The binder, a nanobody, covers a strand and a neighbouring loop of its target, a GYD domain-containing protein from Archaea. The strand runs from M31 to F35 and offers both exposed backbone and side chains, among them the acidic E34. The loop, from P24 to V30, adds greasy patches at P24 and L26 and more open backbone. Acidic E49 and E79 sit at the edges.

Target sequence: MLFVSQLRVMPGQLDEATRLFKRPRLPNNVMVHEFFALFGKPDAIVIFEAPDASTAADFVTQFSHVAETITSLALPIEELKWTSPA

Starting nanobody: QVQLVEYGGGSVQAGGYLRLSCVASGSNFISYIMGWYRQAPGKERELVASINSNAFINYADSVKGRFTISRDNAKNTVYLQMNSLKPEDTAVYYCAAREKFSTKRDYWGQGTQVTVSS

Folding the sequences together gives this model.
């Protein structure tokens, strides 16, 4: 499953957040696709794979002391299958 | 499209070491998350280690501290250094490439046998 997390660094936490974003812990079966710093809001985004929501949460909650996080399940738009309403 | 060839498999005694390499041919090596998987007889294929182009690395718990994944983007090659080998590490090891931002686009090598005898 592919996830996108938006990270908004808390006031005063920029140095610690930067160190953590460059060297996060990856739980088993988490693969980071990209990790971007942004020059706006949110301050960073990470695009990663995890097998389930529990594993995704384990990955993201390591950032909770330095950043507010919003995590969404994602599909590349070409993988979205259009179906008729039932 | 990428083609993957694994090298360095073989037989060793427990406590030994092996170094696997996987050479990728085709375009865009840096756009792939590279990984090593293994499959023992009667078991499902499992992730051993993965590394993206920015050196974000994942290891299976069973190999942490014993195995090291690395990549050389100039040589289109990914490596697995396997130290302190155990009989339970016996499996066919597969190199894999996952296309970034895809949930379905994997490319696989043919596999290389690793046998660890007690």
């Amino acid at each position: 499953m592919l996830f996108v997390s938006q990270l908004r660094v808390m006031p005063g936490q920029l140095d610690e957040a930067t160190r953590l974003f460059k060297r996060p812990r990856l739980p088993n079966n988490v693969m980071v696709h990209e990790f971007f710093a942004l020059f706006g809001k949110p301050d960073a985004i990470v695009i990663f794979e995890a097998p389930d929501a529990s594993t995704a949460a384990d990955f993201v909650t390591q950032f909770s002391h330095v950043a507010e996080t919003i995590t969404s399940l994602a599909l590349p738009i070409e993988e979205l299958k259009w179906t008729s309403p039932a | 499209q990428v083609q993957l060839v694994e090298y360095g498999g073989g037989s060793v005694q427990a406590g030994g070491y092996l170094r696997l390499s996987c050479v990728a041919s085709g375009s865009n090596f840096i756009s792939y998350i590279m990984g090593w998987y293994r499959q023992a007889p009667g078991k499902e294929r499992e992730l051993v280690a993965s590394i993206n182009s920015n050196a974000f690395i994942n290891y299976a718990d069973s190999v942490k501290g014993r195995f090291t994944i690395s990549r050389d983007n100039a040589k289109n090659t990914v490596y697995l250094q396997m130290n302190s080998l155990k009989p339970e590490d016996t499996a066919v090891y597969y190199c894999a490439a996952r296309e970034k931002f895809s949930t379905k686009r994997d490319y696989w090598g043919q596999g290389t046998q690793v046998t660890v005898s007690s």

Residues are numbered sequentially along each chain. Every structure and every effect on binding described here is a plausible estimate from a prediction model; nothing has been measured.

In the starting model, CDR2 does much of the work. The binder's N52 hydrogen-bonds to the backbone of the target's V32, N54 bonds to E34, F56 packs among P24, V32 and F35, and N58 reaches the loop. In CDR3, the binder's R98 pairs with E49, K100 pairs with E34, and F101 lies against H33, E34 and I47. Each round below tests mutations on the baseline, the best design so far.

## Round 1: N52D and I57K

Both mutations fall in CDR2. N52 hydrogen-bonds to the backbone of the target's V32, while I57 only grazes the target's L26. The first change swaps a neutral polar side chain for an acid, the second a greasy one for a base.

For the variant with N52D and I57K, binding to the target is predicted to deteriorate. The baseline stays as it is. The model cannot place either new side chain reliably, so there are no new contacts to read. One possible reason is charge: D52 brings a negative charge to a site that already holds the acidic E34. The two mutations are not separated.

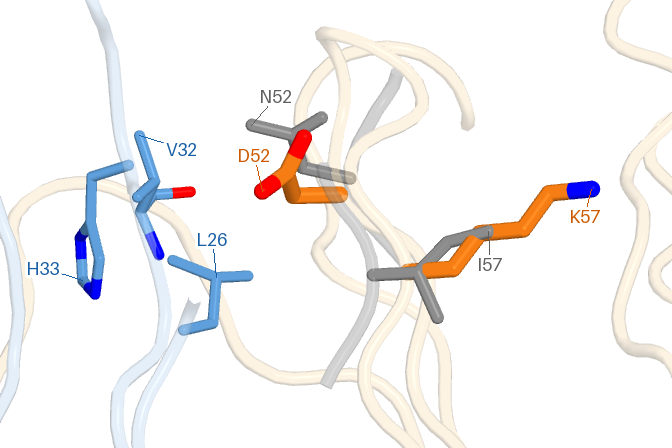
Binder mutations N52D and I57K, with old side chains in gray, new ones in orange, and the target's L26, V32 and H33 in blue. These views use one predicted model apiece and draw its polar contacts as dashes; the description keeps to bonds found in a majority of the models.

## Round 2: N54Q and Y59L

N54, in CDR2, hydrogen-bonds to the target's E34. Y59, nearby, makes only slight contact with the target's N28. Q54 keeps the same chemical group on a longer side chain; L59 gives up an aromatic ring and its hydroxyl.

With N54Q and Y59L, this binder is predicted to hold the target more tightly, and both mutations join the baseline. Q54 keeps the bond to E34, also packs on it, and adds a hydrogen bond to the backbone of F35. The extra length probably helps it do so. L59 touches N28 as lightly as Y59 did, so the contacts point to position 54, though this round alone cannot prove it.

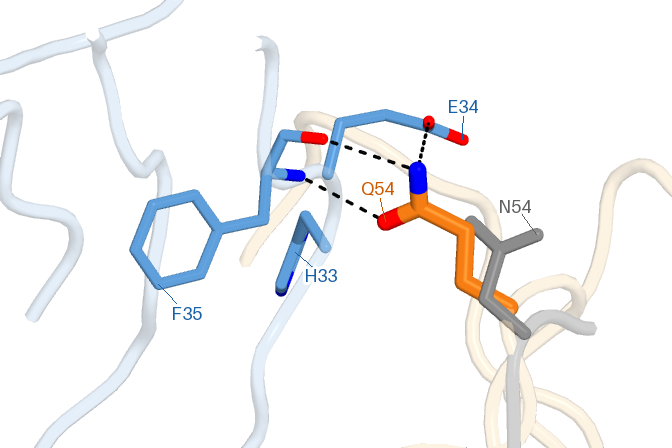
Binder mutation N54Q beside the target's H33, E34 and F35.

## Round 3: N58F and T103K

N58, at the end of CDR2, packs on the target's L26 and hydrogen-bonds to the backbone of P27 and V30. T103, in CDR3, packs on the target's E49. The mutations introduce a large aromatic ring and a positive charge.

Relative to the baseline, N58F with T103K is predicted to make the interaction with the target weaker, and neither is kept. F58 packs on L26, P27 and N28 but loses both backbone bonds. K103 moves to M1, and elsewhere Q54 loses its bond to E34. A likely reason is that a greasy ring cannot replace the polar bonds N58 makes, but K103 may share the blame.

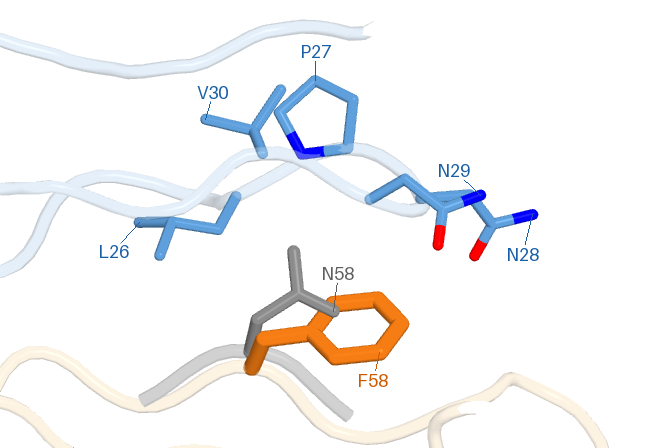
Binder mutation N58F beside the target's L26, P27, N28, N29 and V30.

## Round 4: F56Y

F56 sits in the middle of CDR2 and packs on the target's P24, V32 and F35. The mutation keeps the ring and adds a hydroxyl.

Given F56Y, the model would expect improved binding, and Y56 enters the baseline. The ring still packs on the same three residues, and the side chain now also hydrogen-bonds to the backbone of the target's F21. This is a clean single change, and the added polar group is the probable source of the gain.

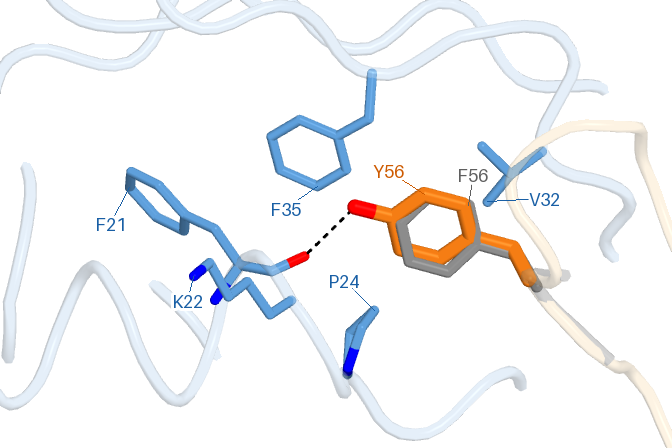
Binder mutation F56Y beside the target's F21, K22, P24, V32 and F35.

## Round 5: T103V

In the current baseline, T103 of CDR3 hydrogen-bonds to the target's E79. Valine is similar in size but has no polar group.

For the T103V variant, binding to the target probably persists unchanged, by the model's estimate, and the baseline keeps T103. V103 gives up the bond to E79 and packs instead on M1, L2 and E49. The new greasy contacts may roughly offset the lost polar one.

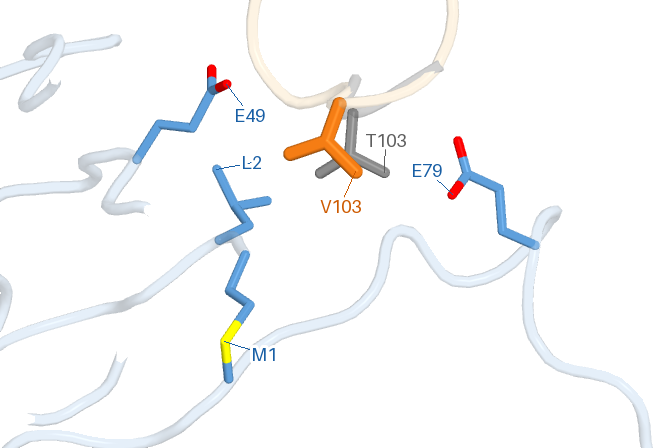
Binder mutation T103V beside the target's M1, L2, E49 and E79.

## Round 6: Y56S

Y56 packs on the target's P24, V32 and F35 and hydrogen-bonds to the backbone of F21. Serine keeps a hydroxyl but removes the ring.

With Y56S, this binder is predicted to hold the target far more loosely, and the baseline is unchanged. The model finds no reliable placement for S56. The large loss probably reflects the missing ring, since a small polar side chain cannot fill the space among those greasy residues.

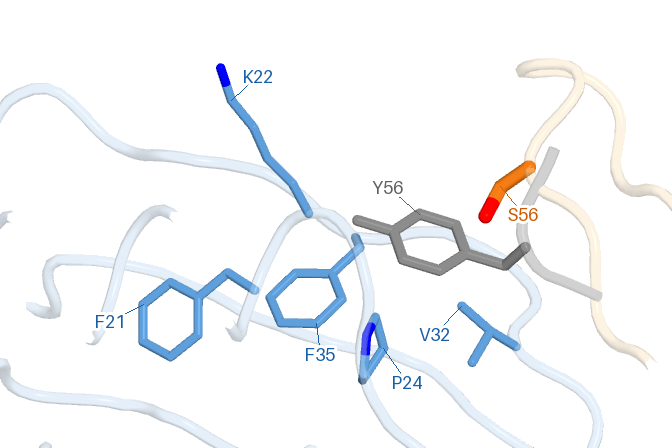
Binder mutation Y56S beside the target's F21, K22, P24, V32 and F35.

## Round 7: Y56L

The same tyrosine, with the same contacts, now becomes leucine, which is greasy but neither aromatic nor polar.

Relative to the baseline, Y56L is predicted to make the interaction with the target far weaker, so Y56 stays. L56 still packs on P24 and V32 but loses F35 and the bond to F21's backbone. New contacts to E34 from the binder's S53 and K100 do not make up for this. Greasiness alone seems insufficient here; the flat ring appears to matter.

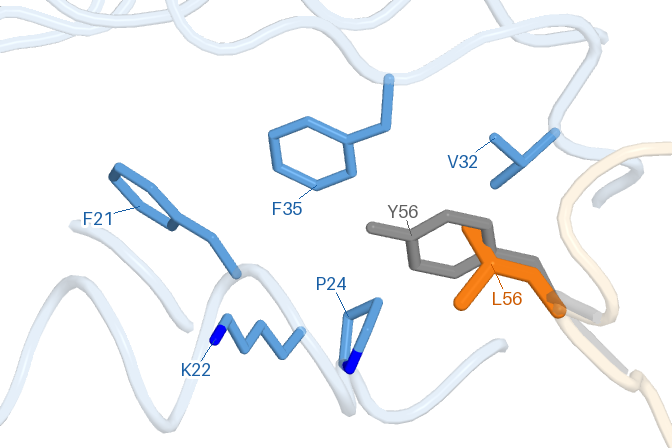
Binder mutation Y56L beside the target's F21, K22, P24, V32 and F35.

## Round 8: F101Y and T103I

F101, in CDR3, packs on the target's H33, E34 and I47, and its own backbone hydrogen-bonds to H33. T103 bonds to E79. One mutation adds a hydroxyl to a ring; the other replaces a polar side chain with a bulkier greasy one.

Given F101Y and T103I, the model would expect diminished binding, and neither is adopted. Y101 repeats every contact of F101. I103 loses E79 and only skims L2 and L75, while Q54 loses its bond to E34. The lost polar contacts may explain the drop, but the pair leaves the share of each mutation open.

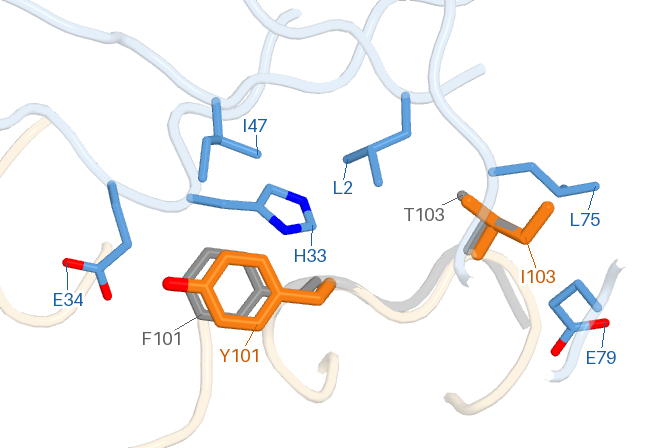
Binder mutations F101Y and T103I beside the target's L2, H33, E34, I47, L75 and E79.

## Round 9: Q54N

Q54 bonds to and packs on the target's E34 and hydrogen-bonds to the backbone of F35. This mutation restores the shorter starting residue, with L59 left in place.

For the Q54N variant, binding to the target is predicted to deteriorate, so Q54 remains. N54 retains only the bond to E34. The shorter side chain probably cannot maintain the rest. Because position 54 changes alone here, the result supports giving Q54 at least part of the credit for the gain it arrived with.

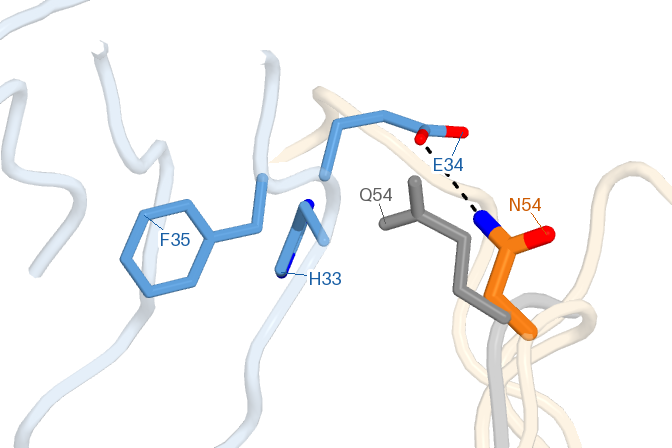
Binder mutation Q54N beside the target's H33, E34 and F35.

## Round 10: S50R

S50, at the start of CDR2, packs on the target's M31. Arginine is much longer and positively charged.

With S50R, this binder is predicted to hold the target more tightly, and R50 joins the baseline. It still packs on M31 and adds a hydrogen bond to the backbone of the target's N28. Around it, Y56 gains contact with L26 and R98 with M31, while N58 loses L26 and K104 loses E79. The likely reason is reach: the long polar side chain gets to loop backbone that serine does not.

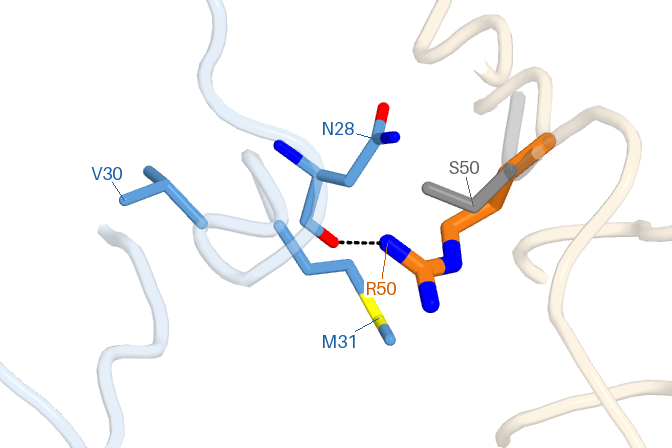
Binder mutation S50R beside the target's N28, V30 and M31.

## Round 11: I33L and K100N

I33, in CDR1, packs on the target's M31 and H33. K100, in CDR3, packs on E34 and forms a salt bridge with it. The mutations reshape a greasy side chain and remove a positive charge.

Relative to the baseline, I33L with K100N is predicted to make the interaction with the target weaker, and both are dropped. L33 touches the same residues as I33. N100 keeps only a hydrogen bond to E34, so losing the charge that matches this acid is the likelier cause, although L33 is not ruled out.

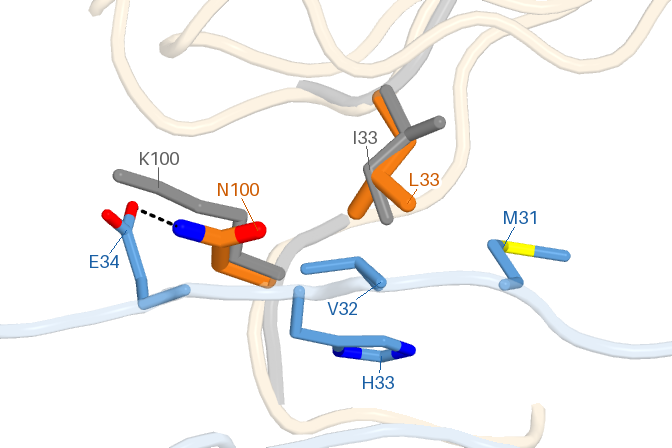
Binder mutations I33L and K100N beside the target's M31, V32, H33 and E34.

## Round 12: N58I and R98A

N58 hydrogen-bonds to the backbone of the target's P27 and V30. R98, in CDR3, packs on M31 and forms a salt bridge with E49. Both polar side chains give way to nonpolar ones.

Given N58I and R98A, the model would expect diminished binding, and the baseline stands. I58 packs on L26, N28 and M31 without the backbone bonds, and A98 has no lasting contact. R50 swings to E49, giving up its bond to N28's backbone. Losing polar and charged contacts probably costs more than the packing returns, but the two mutations cannot be ranked.

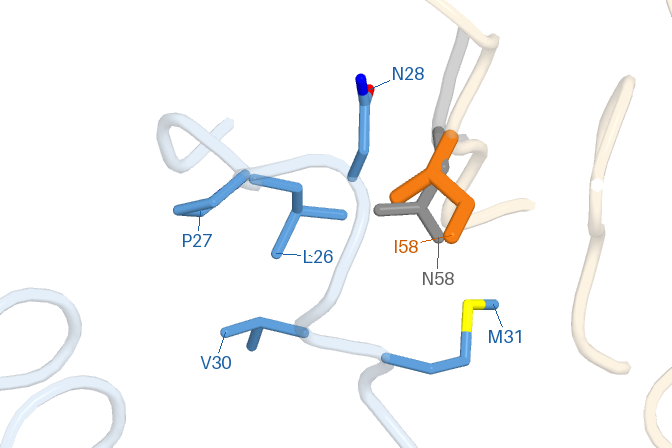
Binder mutation N58I beside the target's L26, P27, N28, V30 and M31.

## Round 13: R50S and K100R

R50 packs on the target's M31 and bonds to the backbone of N28; K100 packs on and pairs with E34. One mutation restores the starting serine, the other exchanges one positive side chain for another.

For the variant with R50S and K100R, binding to the target is predicted to deteriorate, and neither is kept. S50 makes only faint contact with M31, while R100 keeps both the packing and the salt bridge with E34. The loss of R50's reach is the likely reason, in line with the gain when it was added alone. Any effect of R100 stays hidden.

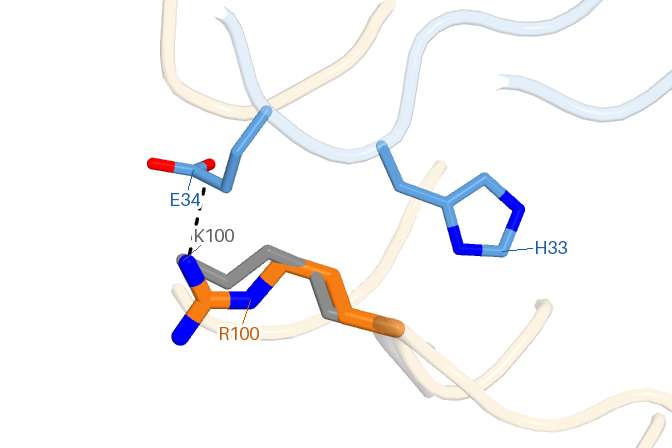
Binder mutation K100R beside the target's H33 and E34.

## Round 14: Y56K

In the current baseline, Y56 packs on the target's K22, P24, L26, V32 and F35 and bonds to the backbone of F21. Lysine is long and positively charged, with no ring.

With Y56K, this binder is predicted to hold the target much more loosely, so Y56 stays. K56 bonds to the backbone of F21 and K22 and still packs on P24, V32 and F35. Those contacts alone would not suggest so large a loss. A charge among greasy residues and near the target's own K22 is a plausible reason.

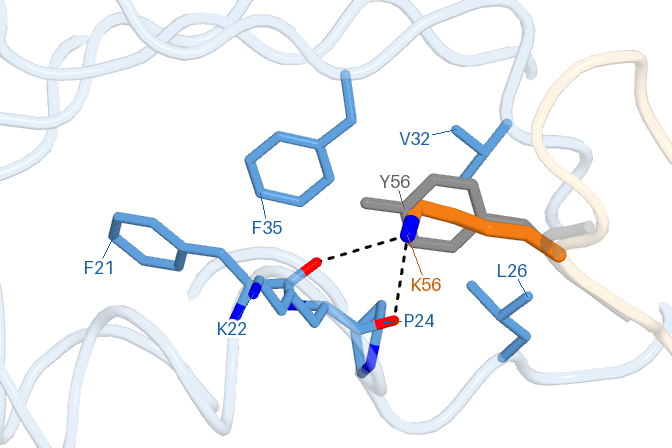
Binder mutation Y56K beside the target's F21, K22, P24, L26, V32 and F35.

## Round 15: Y56W and S102I

Y56 keeps the contacts just described. S102, in CDR3, lightly touches the target's H33 and E49. Tryptophan is a larger aromatic; isoleucine replaces a small polar residue with a greasy one.

Relative to the baseline, Y56W with S102I is predicted to make the interaction with the target much weaker, and both are set aside. W56 packs on P24, L26, V32 and F35 but loses K22 and the bond to F21's backbone. I102 touches no more than S102 did. Tryptophan's bulk may fit poorly, but the contacts do not fully explain the size of the drop, and the mutations are not separated.

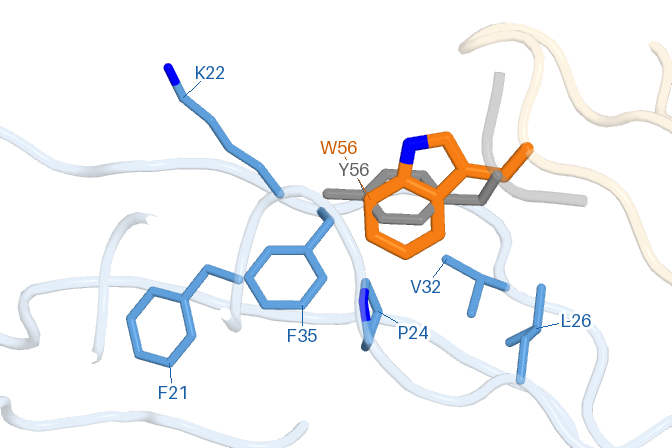
Binder mutation Y56W beside the target's F21, K22, P24, L26, V32 and F35.

## Round 16: Q54K and F101H

Q54 bonds to and packs on the target's E34 and bonds to F35's backbone. F101 packs on H33, E34 and I47, with a backbone bond to H33. The mutations bring in a positive charge and a smaller, more polar ring.

Given Q54K and F101H, the model would expect greatly diminished binding, and the baseline holds. K54 finds no stable contact, even with acidic E34 nearby. H101 keeps its backbone bond and gains one to E34, but loses its packing on H33 and I47. Y56 also loses its bond to F21 and its packing on F35. Losing greasy contact at 101 probably contributes, though neither mutation can be blamed alone.

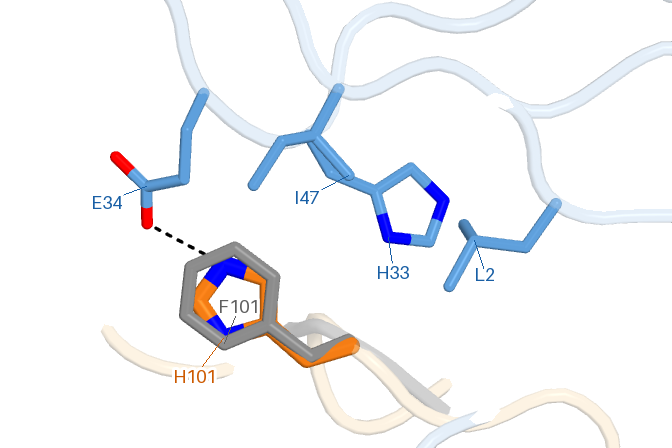
Binder mutation F101H beside the target's L2, H33, E34 and I47.

## The best design

The best design is the baseline from round 10, carrying S50R, N54Q, F56Y and Y59L. It is predicted to bind far better than the starting nanobody.

Final nanobody: QVQLVEYGGGSVQAGGYLRLSCVASGSNFISYIMGWYRQAPGKERELVARINSQAYINLADSVKGRFTISRDNAKNTVYLQMNSLKPEDTAVYYCAAREKFSTKRDYWGQGTQVTVSS

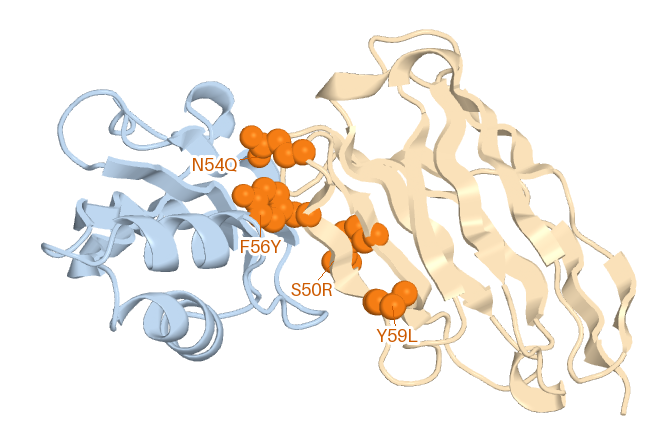
The whole final complex, with the target in pale blue, the binder in pale orange, and the side chains that differ from the start as orange spheres.

## What this target wants from a binder

The predictions favor a CDR2 that combines one well-placed aromatic ring with polar side chains reaching for backbone. Position 56 is the most sensitive spot tested. Tyrosine does best and phenylalanine is serviceable; serine, leucine and lysine each cost a great deal, and tryptophan fares as badly in a paired test. A ring with a small polar group seems to suit the greasy pocket around P24, V32 and F35.

Position 54 favors glutamine, long enough to engage both E34 and the backbone of F35; asparagine falls short. Position 50 favors arginine over serine, for its reach to N28's backbone. Position 58 appears to want asparagine, since both greasy replacements lose its backbone bonds, though each was tested with a second mutation.

In CDR3, the acids E34 and E49 seem best met by positive side chains at 100 and 98, and greasy F101 looks worth keeping. These lessons too come from paired mutations. Position 103 is more forgiving, at least of valine.

What to avoid, on these predictions, is trading a backbone bond for greasy bulk, placing a charge in the pocket around position 56, or removing the positive charges that face the target's acids.